# An antibody Fv against a riboflavin biosynthesis reductase

An arginine on one of the target's helices is the most distinctive residue of this site, with all three heavy-chain CDRs of the starting antibody gathered around it. The target is a riboflavin biosynthesis reductase from Halalkalibacterium halodurans, possibly just one domain of it.

Target sequence: MLFPYKSAQRKIAMGLISFMPKEKEIKKLQKTIDLYEKETEWELFLWKVEDDYVAVIGVCHLANGDAELHHLGVNPSFRQEGLGKRLIEEVKRRLEGRLLPTKETRAFFDVCQDD

Starting Fv: VH: QVQLVQSGAEVKKPGSSVKVSCKASGGTLSNYYVSWVRQAPGQGLEWMGGIEVEYGETNYAQKFQGRVTITADESTSTAYMELSSLRSEDTAVYYCARANFLRFSAGMQVWGQGTTVTVSS VL: QSVLTQPPSVSEAPRQRVTISCSGSSSNMENASINWYQQLPGKAPKLLIYYNSRRASGVSDRFSGSKSGTSASLAISGLQSEDEADYYCAAADKNLGTWVFGGGTQLTVL

This is the structural model for those sequences.
Amino acid sequence: MLFPYKSAQRKIAMGLISFMPKEKEIKKLQKTIDLYEKETEWELFLWKVEDDYVAVIGVCHLANGDAELHHLGVNPSFRQEGLGKRLIEEVKRRLEGRLLPTKETRAFFDVCQDD
Amino acid sequence: QVQLVQSGAEVKKPGSSVKVSCKASGGTLSNYYVSWVRQAPGQGLEWMGGIEVEYGETNYAQKFQGRVTITADESTSTAYMELSSLRSEDTAVYYCARANFLRFSAGMQVWGQGTTVTVSS
Amino acid sequence: QSVLTQPPSVSEAPRQRVTISCSGSSSNMENASINWYQQLPGKAPKLLIYYNSRRASGVSDRFSGSKSGTSASLAISGLQSEDEADYYCAAADKNLGTWVFGGGTQLTVL
């Protein structure tokens, strides 16, 4: 189930974001989570399975109603074919505009375009 | 064009409860937060709490914790607010409003017409 | 007491400009997204401004918002009698999933 990030989940969210190649260093992770906490257009969401947060998805809302996909992290222990695709599909379903890839997410996003 | 249509005015005795409904017409409550905001006569707006409709997750203002219950029925596109242990200070107009789940900070863009609740003995 | 402080009332002549302030503590304002709502007499509130300075769809460019530090402002230019209303700032805390409103400002166009 998709849940909005709350500041109480900072450590868990940072851990999930750190599965992205460019988010390995602690100072970079702190800047990334601070971005989602401080900037109004940047929204972060966690995926919960029972009592565990196992994935994270982050977007930046554009003025025209579209959103850019900036972060997608899935815990390797829960990495199954389709969880990342399911996160993208859930965001698309809830979005009034389009979900657009970024340089960092394009490869994964393109694999999830099934149709 | 989406509209939020609320139930009619109510007159209640102290100590009783009231349940106000808020139904989406021409749209849905799925993918939205529904907030409840009240306004006592001559006073300002006061946020009471809200619900993420699809998953049923609620947040309440501390002032109302323990007295307010917010629920939603996604299949009928209707949200409810129940306020218990009513006092004369609860006399107010009660509004529902919706905000996009993915854009919480973009505000409450659609509001109901308001429901007047009068608490008197 | 309101968490966000607004002047109780402001007034200005037609065709002039007025500003309405909204202030709070660092913890309530520094990372908050500020919205502005207009409430005409007897009507539900209407969103004017979100994300501190972005106009909602259909809102005249006579309305503008800004935020600096712990203070936010709504400006209304070219005042018209139809602008007589109550105006509320509101702060969204997306990290907590909560809202707080200012005490409101009654605008009179003299």
């Amino acid at each position: 189930m998709l849940f909005p990030y709350k500041s109480a989940q900072r450590k868990i969210a940072m851990g999930l974001i750190s599965f992205m190649p460019k988010e390995k260093e602690i100072k970079k992770l702190q800047k990334t989570i601070d971005l989602y906490e401080k900037e109004t257009e940047w929204e972060l969401f966690l995926w919960k399975v029972e009592d565990d947060y196992v994935a994270v998805i982050g977007v930046c809302h554009l003025a025209n109603g579209d959103a850019e996909l900036h972060h997608l992290g899935v815990n390797p222990s829960f990495r199954q074919e389709g969880l990342g695709k399911r996160l993208i599909e859930e965001v698309k379903r809830r979005l009034e505009g389009r979900l657009l890839p970024t340089k960092e997410t394009r490869a994964f996003f393109d694999v999830c375009q099934d149709d | 064009q989406v509209q939020l249509v609320q139930s009619g005015a109510e007159v209640k005795k102290p100590g009783s409860s009231v349940k106000v409904s808020c139904k989406a017409s021409g749209g849905t409550l799925s993918n939205y937060y529904v907030s409840w905001v009240r306004q006592a006569p001559g006073q300002g707006l006061e946020w009471m709490g809200g619900i993420e409709v699809e998953y049923g997750e609620t947040n309440y203002a501390q002032k109302f914790q323990g007295r307010v219950t917010i629920t939603a029925d996604e299949s009928t596109s209707t949200a409810y607010m129940e306020l218990s242990s009513l006092r004369s200070e609860d006399t107010a107009v009660y509004y529902c409003a919706r905000a996009n789940f993915l854009r919480f900070s973009a505000g409450m863009q659609v509001w109901g017409q308001g429901t007047t609740v009068t608490v008197s003995s | 007491q309101s968490v966000l402080t607004q002047p109780p009332s402001v007034s200005e002549a037609p065709r002039q400009r007025v500003t309405i302030s909204c202030s709070g503590s660092s913890s309530n304002m520094e990372n908050a997204s500020i919205n502005w709502y207009q409430q005409l007499p007897g009507k539900a509130p209407k969103l004017l401004i979100y994300y501190n300075s972005r106009r909602a769809s259909g809102v005249s460019d006579r309305f503008s918002g800004s935020k600096s530090g712990t203070s936010a402002s709504l400006a209304i230019s070219g005042l018209q009698s139809e602008d007589e209303a109550d105006y509320y700032c509101a702060a969204a805390d997306k990290n907590l999933g909560t809202w707080v409103f200012g005490g409101g400002t009654q605008l009179t166009v003299l």

Every structure here is predicted, and each mutation's effect is inferred from the computed interface rather than measured. Numbering is sequential along each chain, not by an antibody scheme.

The arginine is target Arg94. The heavy chain also covers the N-terminal strand and the strand residues Phe45 and His61, while the light chain lies over Ser7 and the stretch from Tyr36 to Trp42. Each variant is built on and compared with the best design so far, called the reference.

## Heavy-chain L102P

Leu102 in CDR-H3 rests against target Phe45, Val91, Arg94 and Leu95, and its backbone hydrogen-bonds to His61. With proline here, the variant ranks far worse and has no reliable pose. Proline is shorter, lacks an amide hydrogen and restricts the backbone, so it probably compromises both the hydrophobic fit and the hydrogen bond.

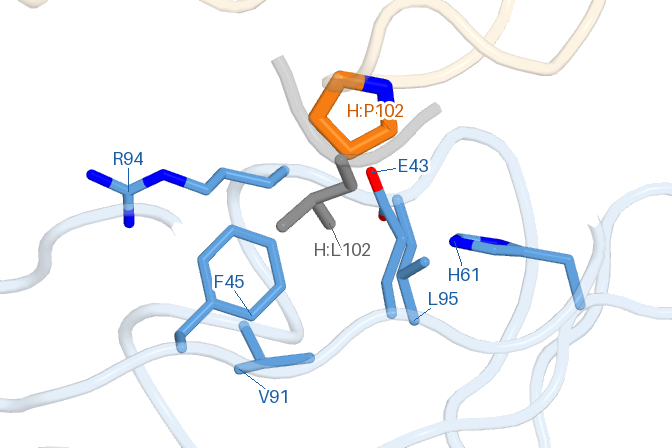
Heavy-chain L102P by target Phe45, His61, Val91, Arg94 and Leu95, with the old side chain gray, the new one orange and target residues blue. Throughout, dashed lines are the polar contacts of just the one model drawn; the text counts only contacts that most of the models share.

## Heavy-chain F101I

The neighboring Phe101 lies against target Leu2, Pro4, Phe45 and Arg94. Isoleucine is predicted to destabilize the complex severely, and the antibody cannot be placed with confidence. Hydrophobicity alone seems insufficient, perhaps because a branched side chain cannot cover the same surface as a flat ring.

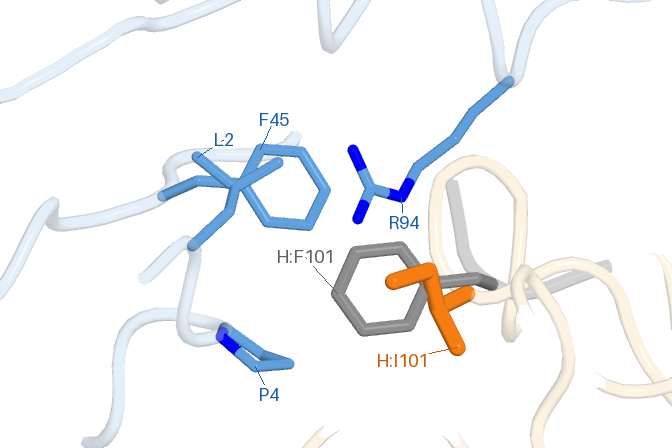
Heavy-chain F101I with target Leu2, Pro4, Phe45 and Arg94.

## Light-chain N31D

Asn31 in CDR-L1 only grazes target Glu37 and Lys38. Aspartate leaves predicted binding essentially unchanged, so the reference stands. The contact remains marginal, and a charge held loosely near both an acid and a base plausibly has little net effect.

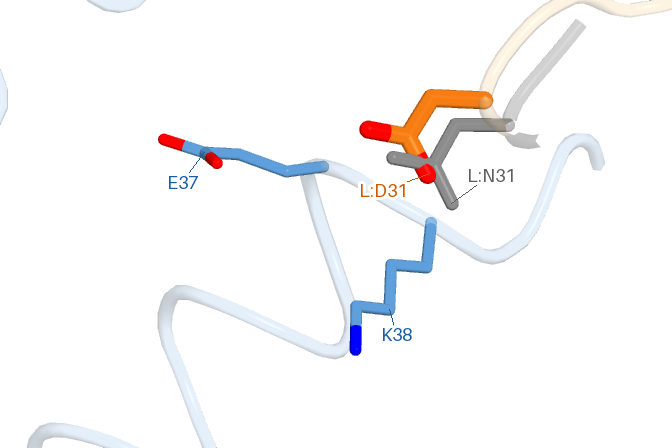
Light-chain N31D beside target Glu37 and Lys38.

## Light-chain K94Y

Lys94 in CDR-L3 hydrogen-bonds to the backbone of target Tyr36, Glu39 and Trp42. Tyrosine makes the modelled interaction much weaker, with no dependable pose. An ammonium group can serve several carbonyls where a helix ends, which a bulky ring bearing one hydroxyl is unlikely to do.

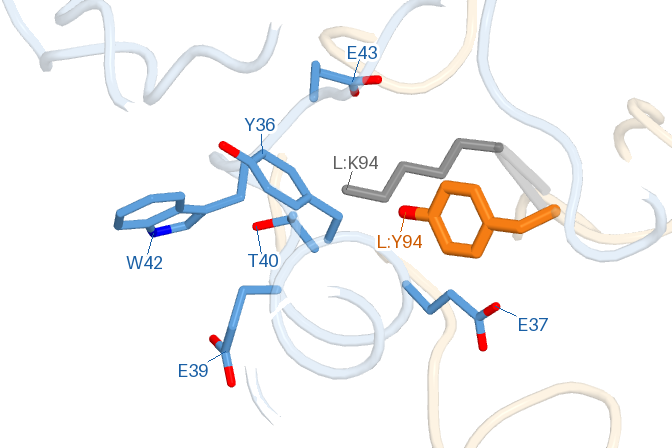
Light-chain K94Y, overlaid on the reference pose, near target Tyr36, Glu39 and Trp42.

## Light-chain R54V/N95A

Arg54 in CDR-L2 forms a salt bridge with target Glu41 and touches Ala63, while Asn95 in CDR-L3 sits against Ser7 and Glu37. The double mutant ranks worse. Val54 keeps no consistent contact, and Ala95 just brushes Tyr5, Lys6 and Ser7. Both positions give up reach and polarity, so either could be responsible.

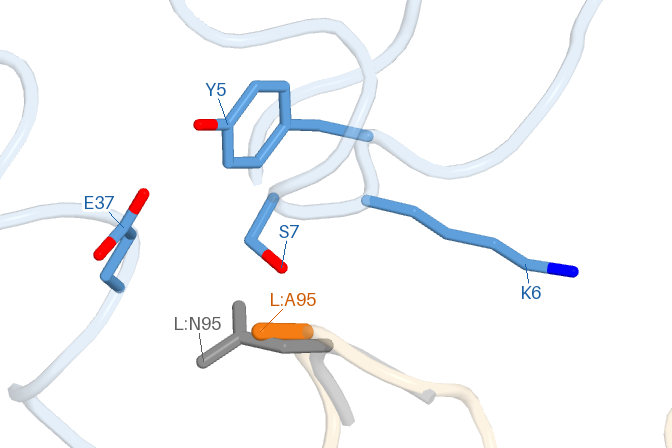
Light-chain N95A with target Tyr5, Lys6, Ser7 and Glu37.

## Light-chain N95R

Here Asn95, against target Ser7 and Glu37, changes alone, to arginine. Predicted binding is reduced. Arg95 still touches Glu37 and makes a main-chain hydrogen bond with Ser7, and heavy-chain Asn59 gains one to target Lys6. These contacts do not explain the loss, though a long cation may sit poorly near Lys6.

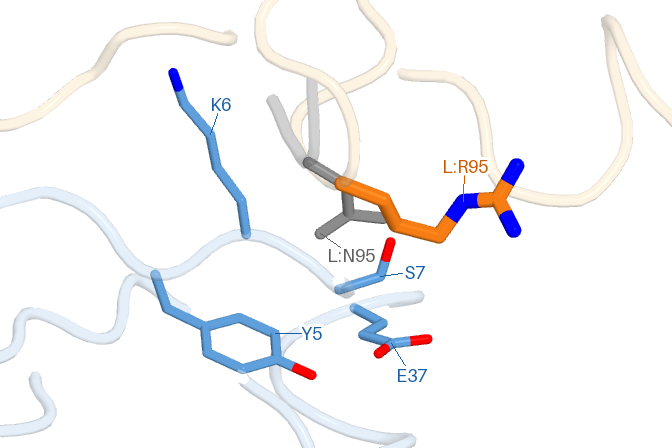
Light-chain N95R near target Lys6, Ser7 and Glu37.

## Light-chain Y51W

Tyr51 in CDR-L2 covers target Thr40 and Glu41. The tryptophan variant ranks about level with the reference and is not kept. The larger ring preserves both contacts and reaches His61, which suggests spare room but little reward for filling it.

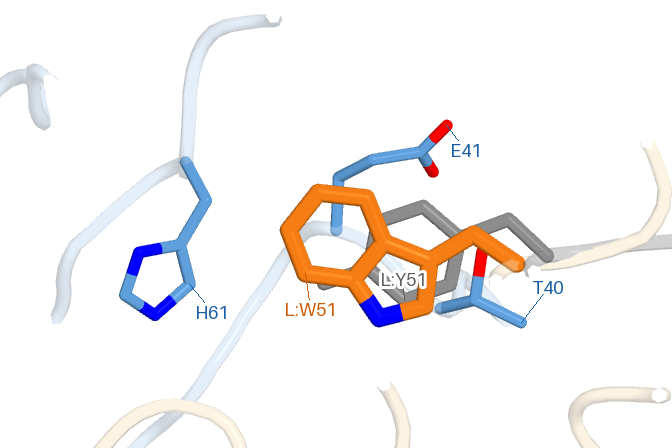
Light-chain Y51W with target Thr40, Glu41 and His61.

## Heavy-chain E57D/N100G

Glu57 in CDR-H2 leans on target Phe3, and Asn100 in CDR-H3 makes only glancing contact with Arg94 and Glu96. Together these mutations greatly weaken the modelled interaction and leave the pose uncertain. Such light contacts hardly explain that. Glycine might loosen the loop carrying Phe101 and Leu102, but its effect cannot be separated from the aspartate's.

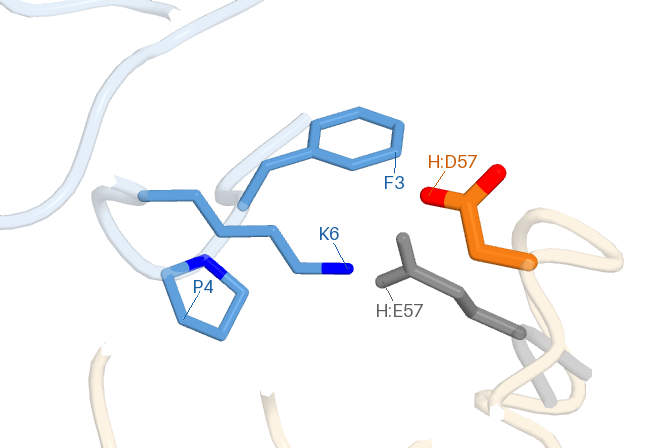
Heavy-chain E57D near target Phe3, Pro4 and Lys6.

## Heavy-chain E57P/R103I

Glu57, on target Phe3, now becomes proline, and Arg103 in CDR-H3, against target His61, becomes isoleucine. The variant ranks far worse, without a convincing pose. Proline could distort CDR-H2, or a β-branched residue could crowd CDR-H3; the pair does not tell us which.

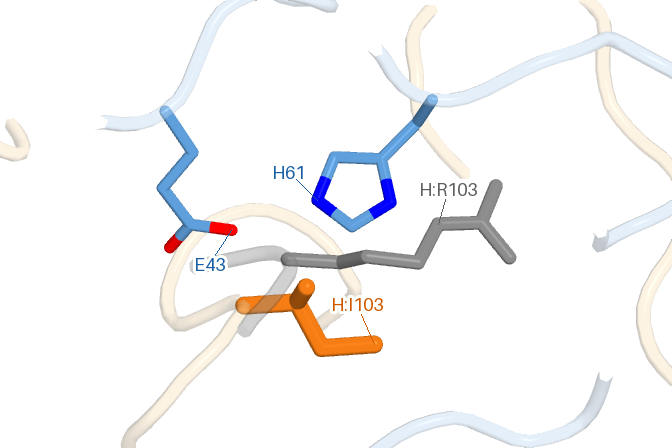
Heavy-chain R103I beside target Glu43 and His61.

## Heavy-chain Y55K

Tyr55 in CDR-H2 contacts target Met1, Leu2 and Arg94, and hydrogen-bonds to that arginine. Lysine is predicted to stabilize the complex, and this variant becomes the reference.

Lys55 hydrogen-bonds to the backbone of Leu2 and lies along Phe3. Heavy-chain Asn100 gains a hydrogen bond to the target's Arg94 backbone, and light-chain Lys94 trades its bond to Glu39 for a backbone bond with Lys6. A flexible donor may suit the exposed N-terminal strand better than a ring, letting the whole Fv settle differently.

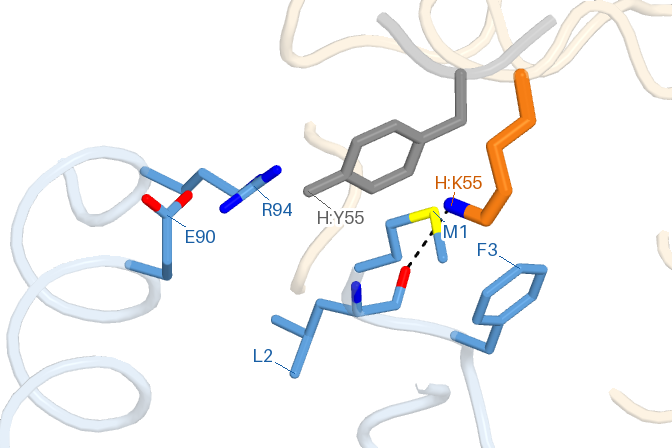
Heavy-chain Y55K with target Met1, Leu2, Phe3 and Arg94.

## Light-chain S33Q/G97R

Ser33 in CDR-L1 touches target Thr40, and Gly97 in CDR-L3 scarcely reaches Lys6. The modelled interaction gets weaker with this pair. Gln33 stays on Thr40, and Arg97 adds contact with Pro4 and a salt bridge to Glu43. However, heavy-chain Asn100 and light-chain Arg54 and Lys94 lose hydrogen bonds involving backbone, and heavy-chain Lys55 comes close to the like-charged target Arg94. The added bulk seems to shift the pose at a net cost.

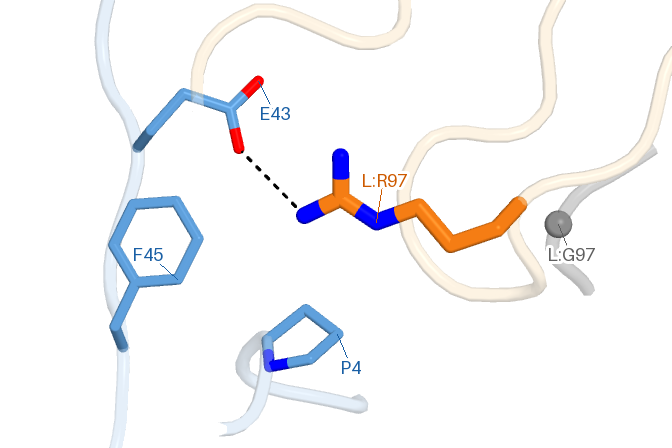
Light-chain G97R with target Pro4, Glu43 and Phe45.

## Light-chain N95E

In the current reference, Asn95 hydrogen-bonds to the backbone of target Ser7. With glutamate, predicted binding is about the same, and the mutation is not retained. Glu95 packs and hydrogen-bonds along Lys6 and Ser7, while light-chain Lys94 loses its bond to the Trp42 backbone, so gain and loss may cancel. An acid appears more acceptable here than arginine.

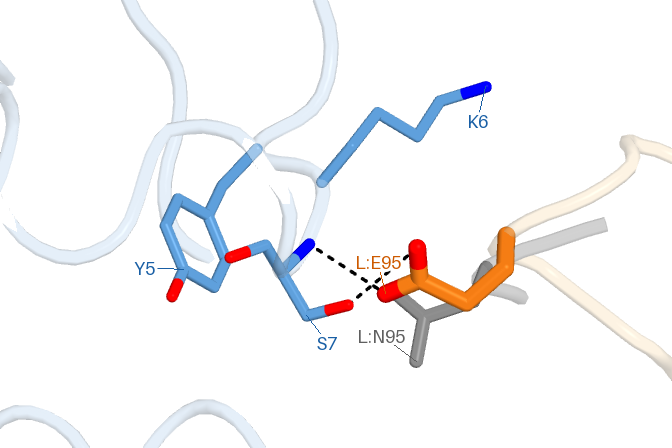
Light-chain N95E beside target Tyr5, Lys6 and Ser7.

## Heavy-chain R103W

Arg103 still lies against target His61 and now also forms a salt bridge with Glu96. Tryptophan is predicted to destabilize the complex strongly, and no trustworthy pose emerges. The salt bridge is necessarily lost, and the rigid indole may be too broad for the space beside His61.

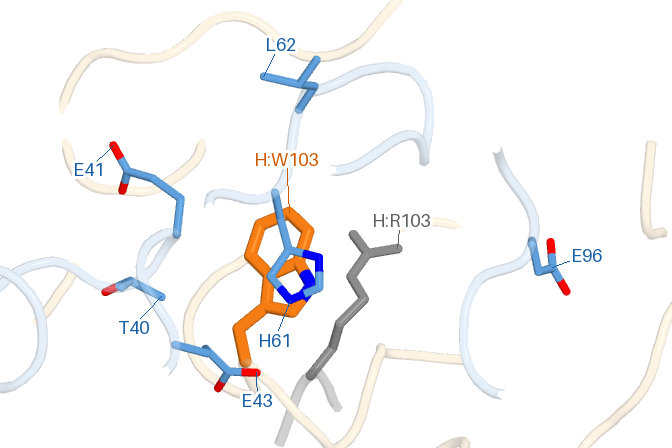
Heavy-chain R103W near target Glu43, His61 and Glu96.

## Heavy-chain R103S

The same arginine, with its His61 contact and Glu96 salt bridge, is cut back to serine. This variant ranks better and becomes the reference. Ser103 keeps the His61 contact but not the salt bridge, and light-chain Lys94 lets go of the Trp42 backbone.

The contacts show no obvious gain. Since the charge is dispensable, tryptophan's problem was probably bulk, and a small polar residue may let CDR-H3 seat more comfortably.

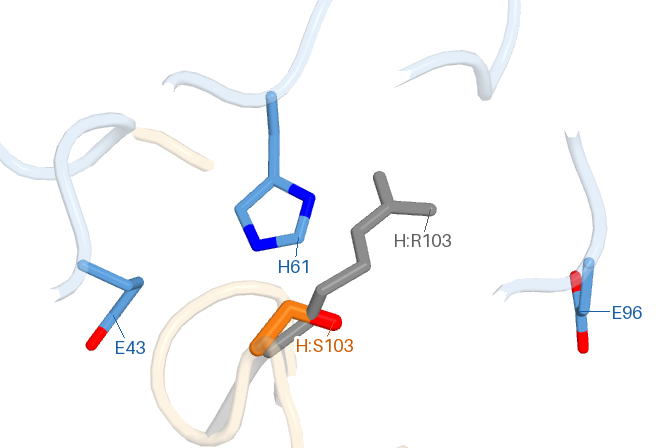
Heavy-chain R103S with target Glu43, His61 and Glu96.

## Heavy-chain N31S/light-chain N31Y

Heavy-chain Asn31 in CDR-H1 hydrogen-bonds to the side chain and backbone of target Arg93 and touches Arg94. Light-chain Asn31 remains at the fringe of Glu37 and Lys38. Predicted binding is improved, and both mutations are carried forward.

Ser31 keeps only the Arg94 contact, while Tyr31 rests against Lys38. A ring lying along a lysine could add packing that aspartate did not, but neither mutation is tested alone, so the gain belongs to the pair.

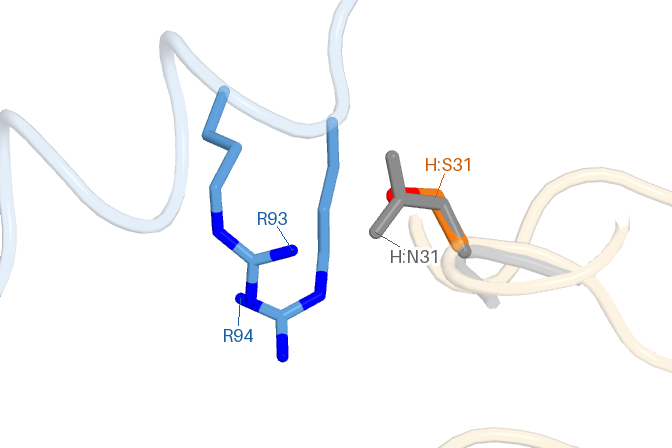
Heavy-chain N31S with target Arg93 and Arg94.

## Heavy-chain F101W/light-chain R54K

Heavy-chain Phe101 retains its contacts with target Leu2, Pro4, Phe45 and Arg94. Light-chain Arg54 now hydrogen-bonds to the His61 backbone and lies against Leu62 and Ala63. Conservative as both mutations look, the variant ranks far worse.

Trp101 keeps the old partners and adds Phe3, whereas Lys54 only skims Glu41 and Ala63. Light-chain Lys94 regains its Trp42 bond, and light-chain Asn95 stops packing against Lys6. An oversized ring, the missing guanidinium, or both could be the cause.

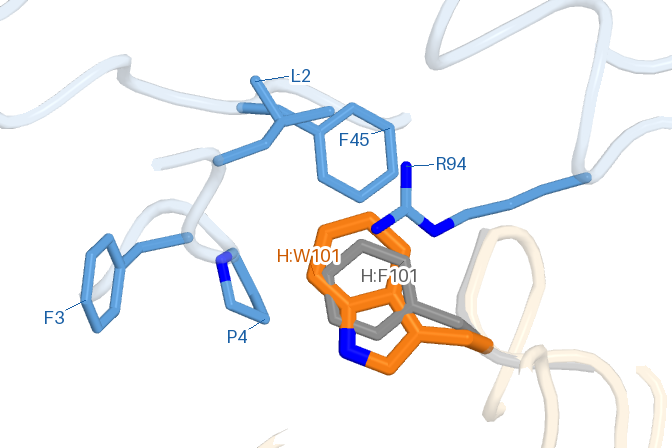
Heavy-chain F101W with target Leu2, Phe3, Pro4, Phe45 and Arg94.

## The resulting design

The best design carries heavy-chain N31S/Y55K/R103S and light-chain N31Y. It ranks far better than the start, and its predicted interface is confident.

Final Fv: VH: QVQLVQSGAEVKKPGSSVKVSCKASGGTLSSYYVSWVRQAPGQGLEWMGGIEVEKGETNYAQKFQGRVTITADESTSTAYMELSSLRSEDTAVYYCARANFLSFSAGMQVWGQGTTVTVSS VL: QSVLTQPPSVSEAPRQRVTISCSGSSSNMEYASINWYQQLPGKAPKLLIYYNSRRASGVSDRFSGSKSGTSASLAISGLQSEDEADYYCAAADKNLGTWVFGGGTQLTVL

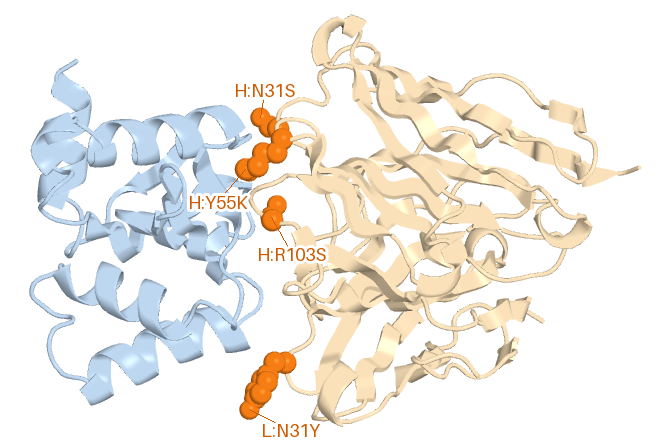
The final complex, with the target pale blue, the antibody pale orange and the side chains that differ from the start as orange spheres.

## What this target wants from a binder

The predictions favor a hydrophobic CDR-H3 tip, with heavy-chain Phe101 and Leu102 against target Phe45, Arg94 and their nonpolar neighbors, followed by a small polar residue at 103. They also favor heavy-chain Lys55 reaching the backbone of the N-terminal strand. Heavy-chain Glu54, pairing with Arg93 and Arg94, and Tyr32, bonding to Glu96, complete this side, though neither is tested.

On the light chain, the modelled interface prefers Lys94, which ends up paired with target Glu43, and probably Arg54, although that residue is changed only in double mutants. Position 95 accepts asparagine or glutamate, and 51 takes tyrosine or tryptophan. Light-chain Tyr31 and heavy-chain Ser31 are favored together.

The predictions argue against isoleucine at heavy-chain 101, proline at 102 and tryptophan at 103, and against tyrosine at light-chain 94 or arginine at 95. Larger side chains that add contacts bring no predicted benefit by default, so each addition should be judged by what it does to the rest of the interface.